# Shaping a nanobody interface with a DUF6894 protein

The target was the DUF6894 domain-containing protein from Methylobacterium nodulans.

Target sequence: MTDHIGRPFRAGPVMRTVGSSVAQRFYFDLTDGFTTIRDNEGVEAEDLADAVKQAEAALEEMRAAGELADFEEGWRLVIRTGADANLATIPIV

Starting nanobody, numbered sequentially along the chain: QVQLVESGGGLVQPGGSLRLSCAASGIISNIRAYGWYRQAPGKQRELVARSLINGSTEYADSVKGRFTISRDNDKSTVYLQMNSLKPEDTAVYYCNILHFENARGGLRFSWGQGTQVTVSS

The predicted pose of the binder on its target:
């Protein structure tokens, strides 16, 4: 306890954030620009990049299986948190 | 894991009616849409009717005015009322649900096994 006594502090602000992250909840609204189906349940993901990656992978599998053929152009997923801000948009078709 | 079971198919004369049911079992969350599709021999599968979770509906032109999609959210059951049936409506009818699976982080369709509808004199 004496070795820490009276020494000047170094350094600048602490900027380290250790990401022991709690999974975050992201909401995936389905929209064509005129109609929006809000996601009221959400999906947990580590962060936005993870949420986008998972959604894109799922859409690609569905597209390869022909399951998206009946969607008209303009439909897309909009990713948000609990706020209404659009964080990412992923075309369905 | 979700399982969908269609019922109500069968043989009916032209001009007749059938009501298809699709019962969902298992834990289903984050549903976006329910749909009915059909596939006739030698043809590609086609959308017949879709109900978005907000209540909006969409129908193939060939069935508008004759078919009605509905659902009972309390029982996780989707219906297709088919009136004024024609031989051209003969097909295997499939229901599906568009939903997110939380554990795998992805949007997907889950499909039923299909029920045969035959319209024939």
């Amino acid at each position: 306890m004496t070795d820490h006594i009276g020494r000047p502090f170094r350094a600048g602000p602490v900027m380290r954030t250790v990401g022991s992250s709690v999974a975050q909840r992201f909401y995936f609204d389905l929209t064509d620009g005129f109609t929006t189906i809000r996601d009221n349940e959400g999906v947990e993901a580590e962060d936005l990049a993870d949420a986008v990656k998972q959604a894109e992978a799922a859409l690609e599998e569905m597209r390869a299986a022909g399951e998206l053929a009946d969607f008209e152009e303009g439909w897309r997923l909009v990713i948000r948190t609990g706020a209404d801000a659009n964080l990412a948009t992923i075309p369905i078709v | 894991q979700v399982q969908l079971v269609e019922s109500g198919g069968g043989l009916v004369q032209p001009g007749g009616s059938l009501r298809l049911s699709c019962a969902a079992s298992g834990i289903i969350s984050n549903i976006r849409a329910y749909g009915w599709y059909r596939q006739a021999p030698g043809k590609q599968r086609e959308l017949v009717a879709r109900s978005l979770i907000n209540g909006s509906t969409e129908y193939a032109d060939s069935v508008k005015g004759r078919f009605t999609i509905s659902r009972d959210n309390d029982k996780s059951t989707v219906y297709l009322q088919m009136n004024s049936l024609k031989p051209e409506d003969t097909a295997v009818y499939y229901c599906n649900i568009l939903h997110f699976e939380n554990a795998r982080g992805g949007l997907r369709f889950s499909w039923g096994q299909g029920t045969q509808v035959t319209v024939s004199s």

All structures and outcomes below are computational predictions from a structural model, plausible but not measured by experiment.

## CDR1 and CDR3 against the target's strands and loops

The first mutant combined N30Q in CDR1 with G105E in CDR3, and it ranked lower than its parent, the starting design. In the parent, binder Asn30 hydrogen-bonded to target Asp39 and lay against Glu41, with which it shared a backbone hydrogen bond. Binder Gly105 made another to Gln54 on a target helix. The mutant could not be placed reliably on the target, so its contacts offered no explanation, and both substitutions were dropped.

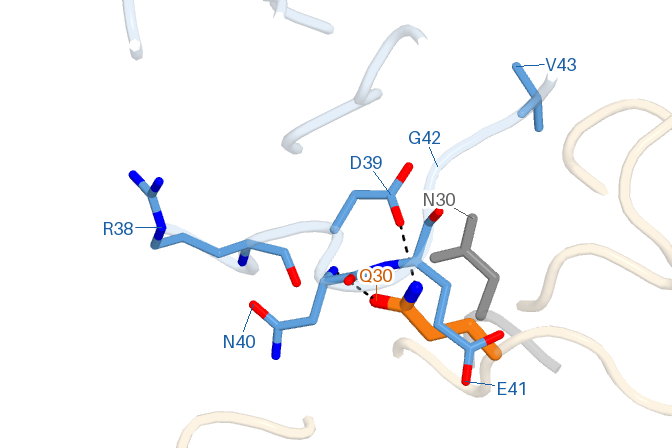
N30Q near target Asp39 and Glu41, with the old side chain in gray, the new one in orange and target residues in blue. Each close-up shows one of several predicted models, with close polar atoms joined by dashes; the text counts only contacts that most of the models share.

R32W in CDR1 was predicted to be harmless but no help. The binder's arginine had formed a salt bridge with target Asp39 and a hydrogen bond to the backbone of Phe28. Tryptophan instead spread across target Phe28, Asp29, Leu30, Ile37 and Leu77. Binder Leu52 lost its contact with target Ile37, while binder Glu58 no longer sat near the like-charged target Glu72. Gains and losses may have balanced, and the parent was retained.

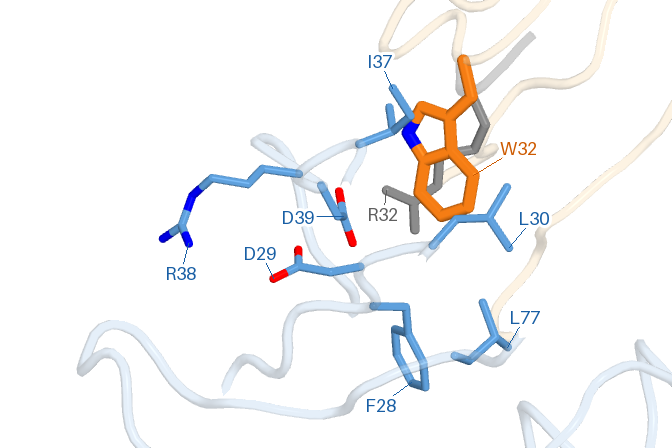
R32W among target Phe28, Leu30, Ile37 and Asp39.

Two CDR3 substitutions, L98F and N102E, together lowered predicted affinity. Binder Leu98 had only grazed target Leu30, Met62 and Phe71, and binder Asn102 had brushed target Gly42 and Val43. With no dependable binding arrangement for the mutant, it remained unclear whether the added bulk or the added charge was responsible. Neither was kept.

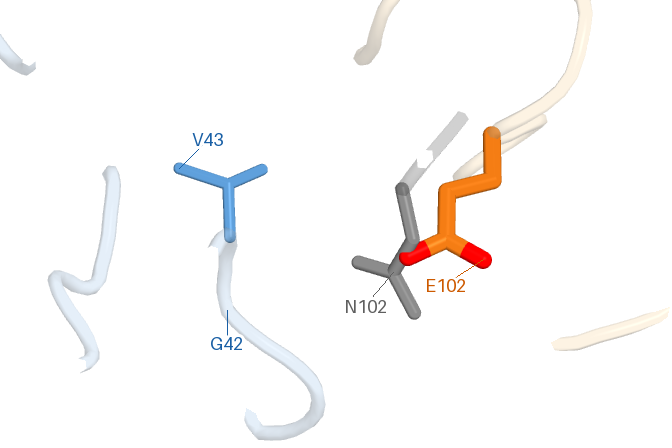
N102E beside target Gly42 and Val43.

When F100L and G105Y were introduced into CDR3, the predicted effect was negative. Binder Phe100 had rested on the target's strand residues Phe28 and Val43, and binder Gly105 had made its backbone hydrogen bond to target Gln54. Leucine may have covered the hydrophobic patch less well, or tyrosine may have crowded the helix, but the mutant's placement was too uncertain to tell. The parent stayed as it was.

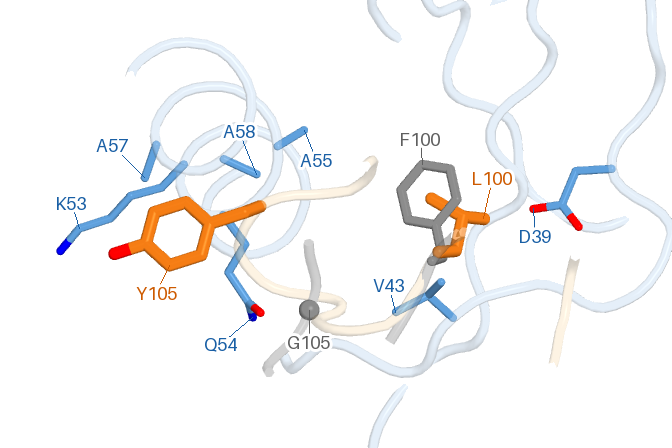
G105Y and F100L, with the mutant laid onto the earlier design's pose, near target Val43, Gln54 and Ala58.

The CDR3 pair L107Y and R108K was expected to reduce affinity and was set aside. Binder Leu107 had nestled against target Met62 and Leu77, whereas binder Arg108 only just reached that methionine. Tyrosine is larger and more polar than leucine and might fit such a surface poorly. However, the model gave no trustworthy complex, and the two effects could not be separated.

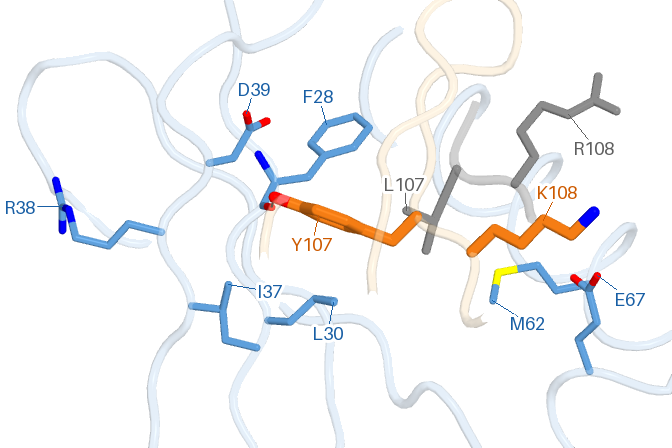
L107Y and R108K with target Phe28, Leu30, Met62 and Glu67.

R32F in CDR1 with L98M in CDR3 left the ranking about the same. Phenylalanine exchanged the arginine's polar bonds for contact with target Leu30 and Ile37, and methionine settled on target Leu30 and Phe71 more fully than leucine had. Binder Asn54 gained a hydrogen bond to target Thr35, but binder Leu52 and Gly105 lost their links to target Ile37 and Gln54, respectively. This appeared to be another even trade, and it was not carried forward.

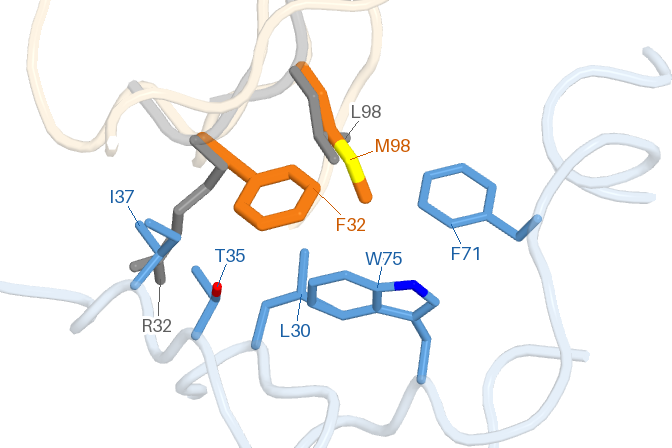
R32F and L98M, with the old binder laid onto the new pose, near target Leu30, Ile37 and Phe71.

With R32K in CDR1 and N102G in CDR3, predicted affinity rose. Lysine preserved the hydrogen bond to the backbone of target Phe28 but lacked arginine's salt bridge to Asp39. Glycine retained only a glancing contact with target Val43. These contacts did not explain the gain, although glycine may have let CDR3 adopt a more comfortable shape. The double mutant became the parent.

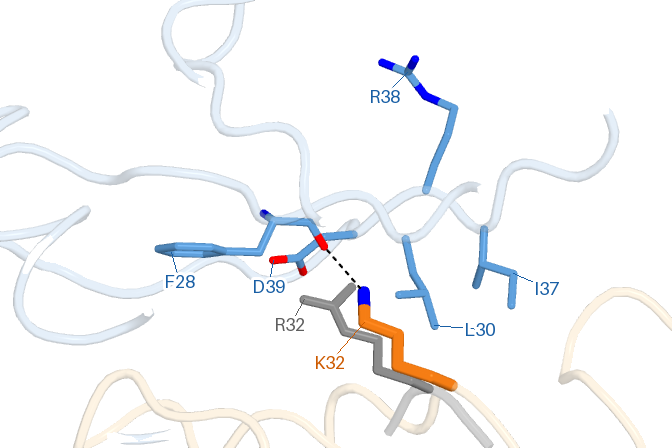
R32K near target Phe28, Leu30, Ile37 and Asp39.

On this background, L98F and R104Y in CDR3 were predicted to be harmful. Binder Leu98 had been resting on target Phe71, and phenylalanine extended the contact to Leu30, Met62 and Ile92. Binder Tyr104 lay against target Glu44, where arginine had merely skimmed Gln54. Binder Phe109 also reached target Leu68, but binder Asn30 lost its backbone hydrogen bond to target Glu41. More contact thus did not mean a better fit, perhaps because the bulkier CDR3 displaced CDR1. The pair was discarded.

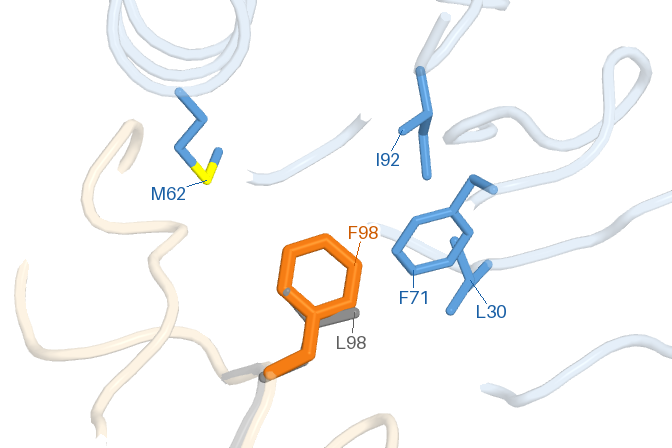
L98F among target Leu30, Met62, Phe71 and Ile92.

## CDR2 and its neighbors at the target's Ile37 and Glu72 loops

The single CDR2 substitution L52F ranked higher than the parent. Leucine had contacted target Ile37 and Trp75, and phenylalanine kept both while reaching Leu30. The broader aromatic side chain probably suited this hydrophobic patch better. Other contacts shifted too: binder Ala103 gained a hydrogen bond between its backbone and that of target Glu44, and binder Leu98 eased away from target Phe71. L52F was carried forward.

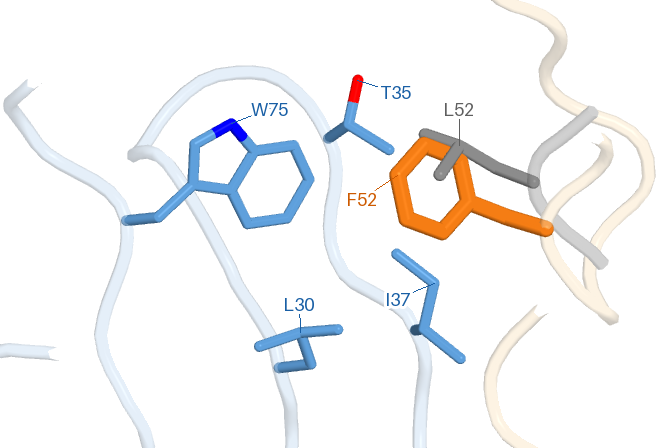
L52F beside target Leu30, Ile37 and Trp75.

K32I in CDR1 was paired with R108K in CDR3, and predicted affinity fell. In this parent, binder Lys32 hydrogen-bonded to the backbone of target Phe28 and also formed a salt bridge with Asp39. Isoleucine could do neither and simply leaned on target Ile37. Binder Ala103 lost its bond to target Glu44, although binder Asn54 and Phe100 picked up contacts with target Ile37 and Asp39, respectively. Binder position 108 hardly met target Met62 with either side chain, making K32I the likelier cause, though unproven. Perhaps isoleucine offered neither lysine's polar bonds nor the compensating surface of an aromatic ring. The parent was retained.

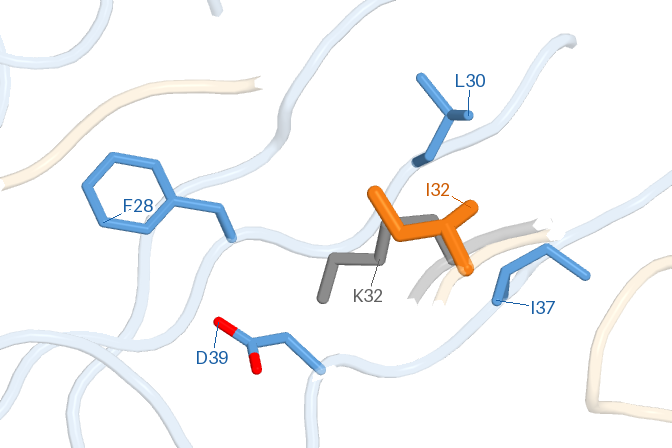
K32I with target Phe28, Leu30, Ile37 and Asp39.

E58K in CDR2 together with F100Y in CDR3 was expected to enhance affinity. Binder Glu58 had only brushed target Trp75, whereas lysine formed a salt bridge with Glu72, and binder Arg50 gained one with target Asp70. The ring at binder position 100 stayed on target Phe28 and exchanged Leu77 for Val43. In return, binder Lys32 lost its salt bridge, Ala103 its backbone bond and Leu107 its contact with target Leu77. Better charge matching with the acidic loop was a plausible explanation, but neither substitution was tested alone. Both entered the parent.

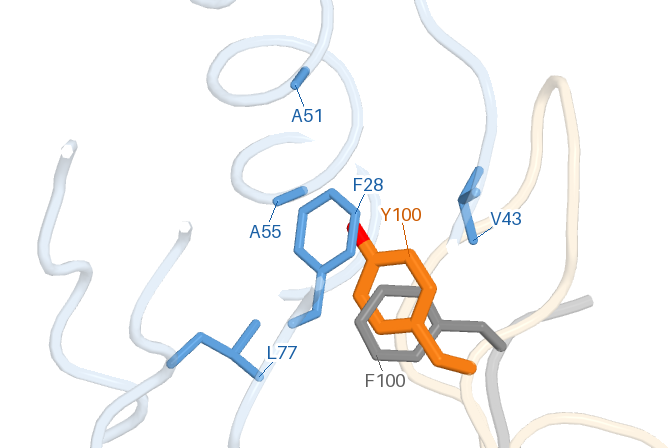
F100Y near target Phe28, Val43 and Leu77.

The mutant carrying N30D in CDR1 and the reversion F52L in CDR2 ranked far lower and was dropped. Aspartate placed a negative charge close to target Asp39. It still touched Glu41, but the backbone hydrogen bond there gave way to a bond with the backbone of target Asn40. Binder Leu52 contacted target Ile37 and Trp75, as phenylalanine had in this parent. Elsewhere, binder Tyr100 replaced Lys32 in bonding to the backbone of target Phe28, and binder Arg50 lost its hold on target Asp70 and Phe71. Charge repulsion may have compounded the cost of undoing a helpful substitution.

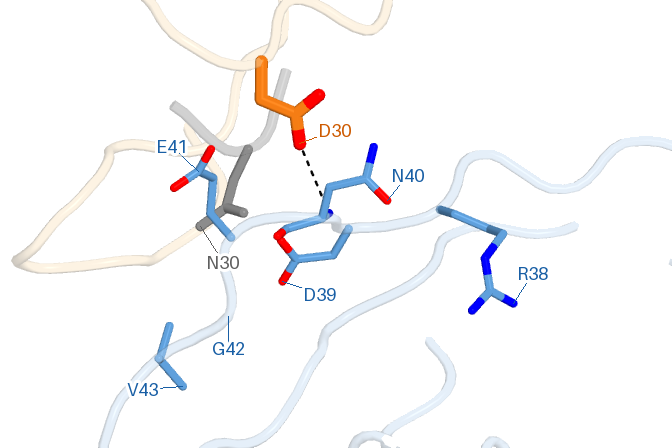
N30D beside target Asp39, Asn40 and Glu41.

## Small side chains and their neighbors across the CDRs

A103S in CDR3 had a neutral predicted effect. Alanine had made only marginal contact with target Val43, and serine made no lasting contact at all. The added hydroxyl apparently found no partner on the target, and the parent kept alanine.

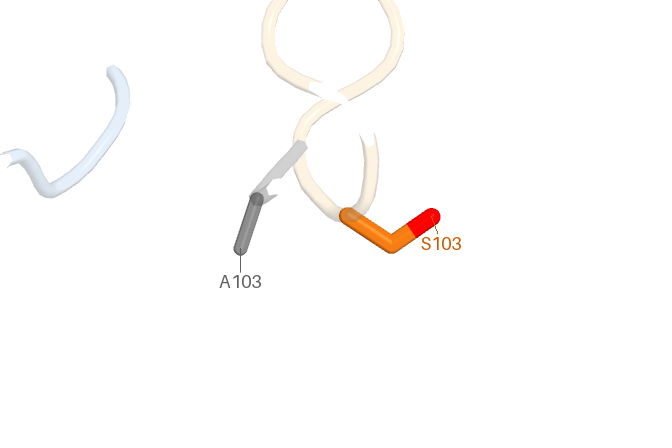
A103S, with no target residue close enough to be drawn.

A33M in CDR1 was predicted to be very harmful. Alanine had no persistent contact with the target, while methionine reached target Phe71. Its neighbors rearranged: binder Asn30 lost its backbone bond to target Glu41, and binder Lys32 left target Phe28 and Leu30 for Arg38 and Asp39. A new hydrogen bond from binder Ser29 to target Glu41 evidently did not compensate. The longer side chain probably pushed CDR1 out of position, suggesting that a residue can matter without touching the target. Alanine was kept.

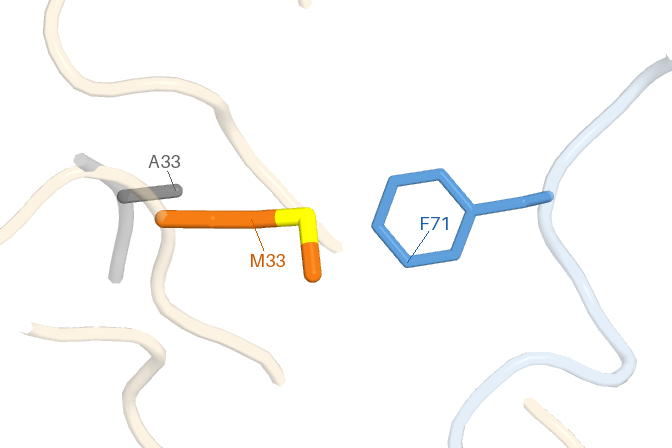
A33M beside target Phe71.

Combining R50S in CDR2 with G105V in CDR3 made predicted affinity fall sharply. Binder Arg50 had formed a salt bridge with target Asp70 and lain against Phe71, while binder Gly105 lightly touched target Gln54. Serine cannot supply that charge, and valine restricts the backbone far more than glycine. Either could have mattered, but the model found no reliable way to seat the mutant. The parent was unchanged.

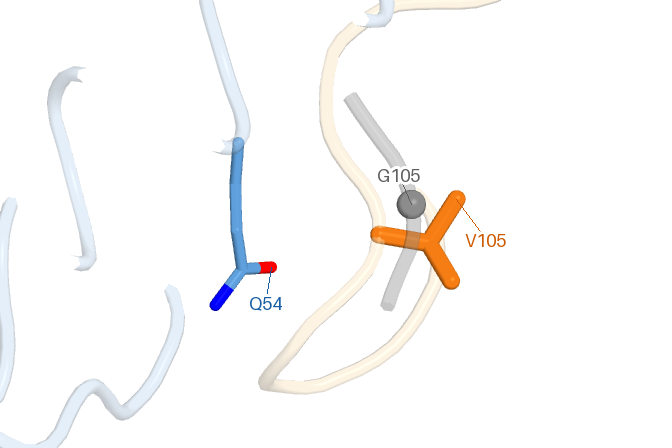
G105V near target Gln54.

For N54D in CDR2 with G105R in CDR3, the predicted effect was strongly negative. Aspartate kept the contact of binder Asn54 with target Ile37 but lost its hydrogen bond to the backbone of Thr36, possibly because a carboxylate lacks the amide's donor group. Arginine only skimmed target Gln54 and Ala58. Binder Phe52 replaced Lys32 against target Leu30, and binder Leu107 regained target Leu77. The missing hydrogen bond, the loss of glycine or both may have been responsible, and neither substitution was kept.

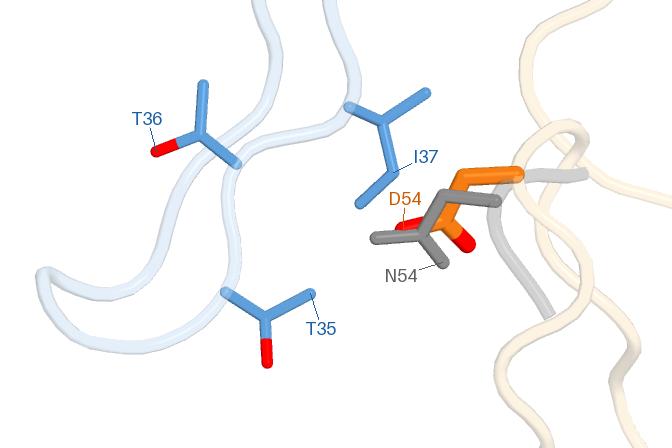
N54D alongside target Thr35, Thr36 and Ile37.

The CDR3 mutant G102I ranked about level with the parent. Isoleucine sat against target Val43, which glycine had scarcely reached. Binder Gly105 gained a hydrogen bond between its backbone and that of target Ala55, and binder Leu107 shifted from target Met62 to Leu77. The position seemed to tolerate bulk without profiting from it, so the parent stood.

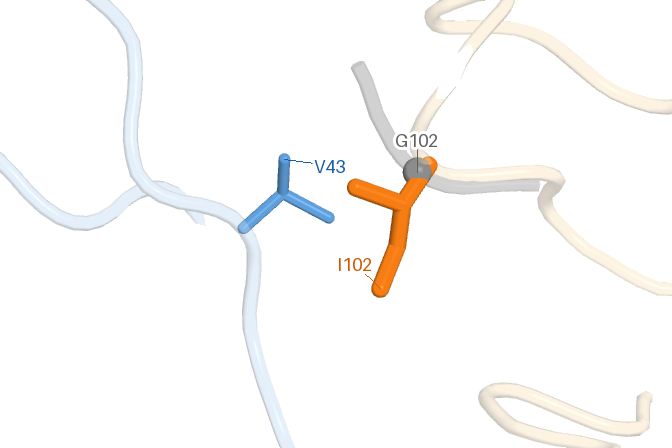
G102I beside target Val43.

## The interface as a whole

The best design carried R32K, L52F, E58K, F100Y and N102G. It ranked far higher than the starting nanobody, and its interface was predicted with confidence.

Final sequence: QVQLVESGGGLVQPGGSLRLSCAASGIISNIKAYGWYRQAPGKQRELVARSFINGSTKYADSVKGRFTISRDNDKSTVYLQMNSLKPEDTAVYYCNILHYEGARGGLRFSWGQGTQVTVSS

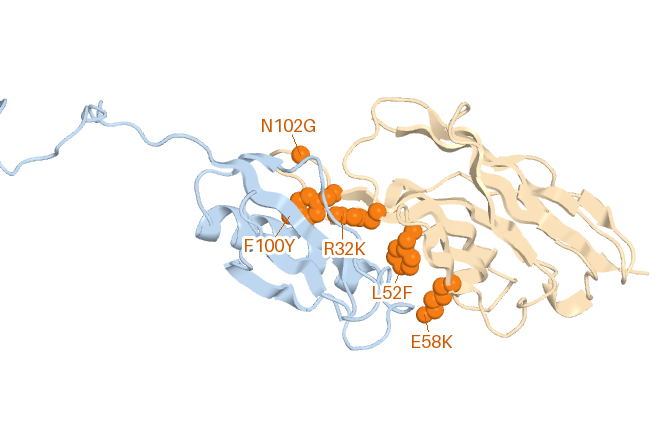
The final complex, with the target in pale blue, the binder in pale orange and the side chains that differ from the start as orange spheres.

The predictions favored a binder that covered the target's hydrophobic patches with aromatic and aliphatic side chains. Binder Phe52 lay on target Ile37 and Trp75, and its advantage over leucine was the only gain traced to a single substitution. Binder Tyr100 covered target Phe28 and Val43, while binder Leu107 and Phe109 met target Met62.

Around these patches, the model favored positive charges and hydrogen-bond donors. Binder Arg50 and Lys58 paired with target Asp70 and Glu72, respectively. In the binder's framework, Tyr37 and Leu47 also met target Asp70, and Trp111 hydrogen-bonded to target Glu67. Binder Asn30, Lys32 and Asn54 made backbone-mediated hydrogen bonds with target Glu41, Phe28 and Thr36, although aromatic residues were tolerated at position 32 of the starting design. Binder positions 102 and 103 accepted isoleucine and serine with little change.

The clearest predicted liability was a long side chain in place of binder Ala33. Every mutant that replaced binder Gly105 or Asn30 also ranked lower, as did those with phenylalanine at 98, isoleucine at 32, serine at 50, aspartate at 54, leucine at 100 or tyrosine at 107, but each carried a second substitution. On balance, the predictions favored keeping binder positions 33 and 105 small and keeping negative charge away from the target's acidic loops.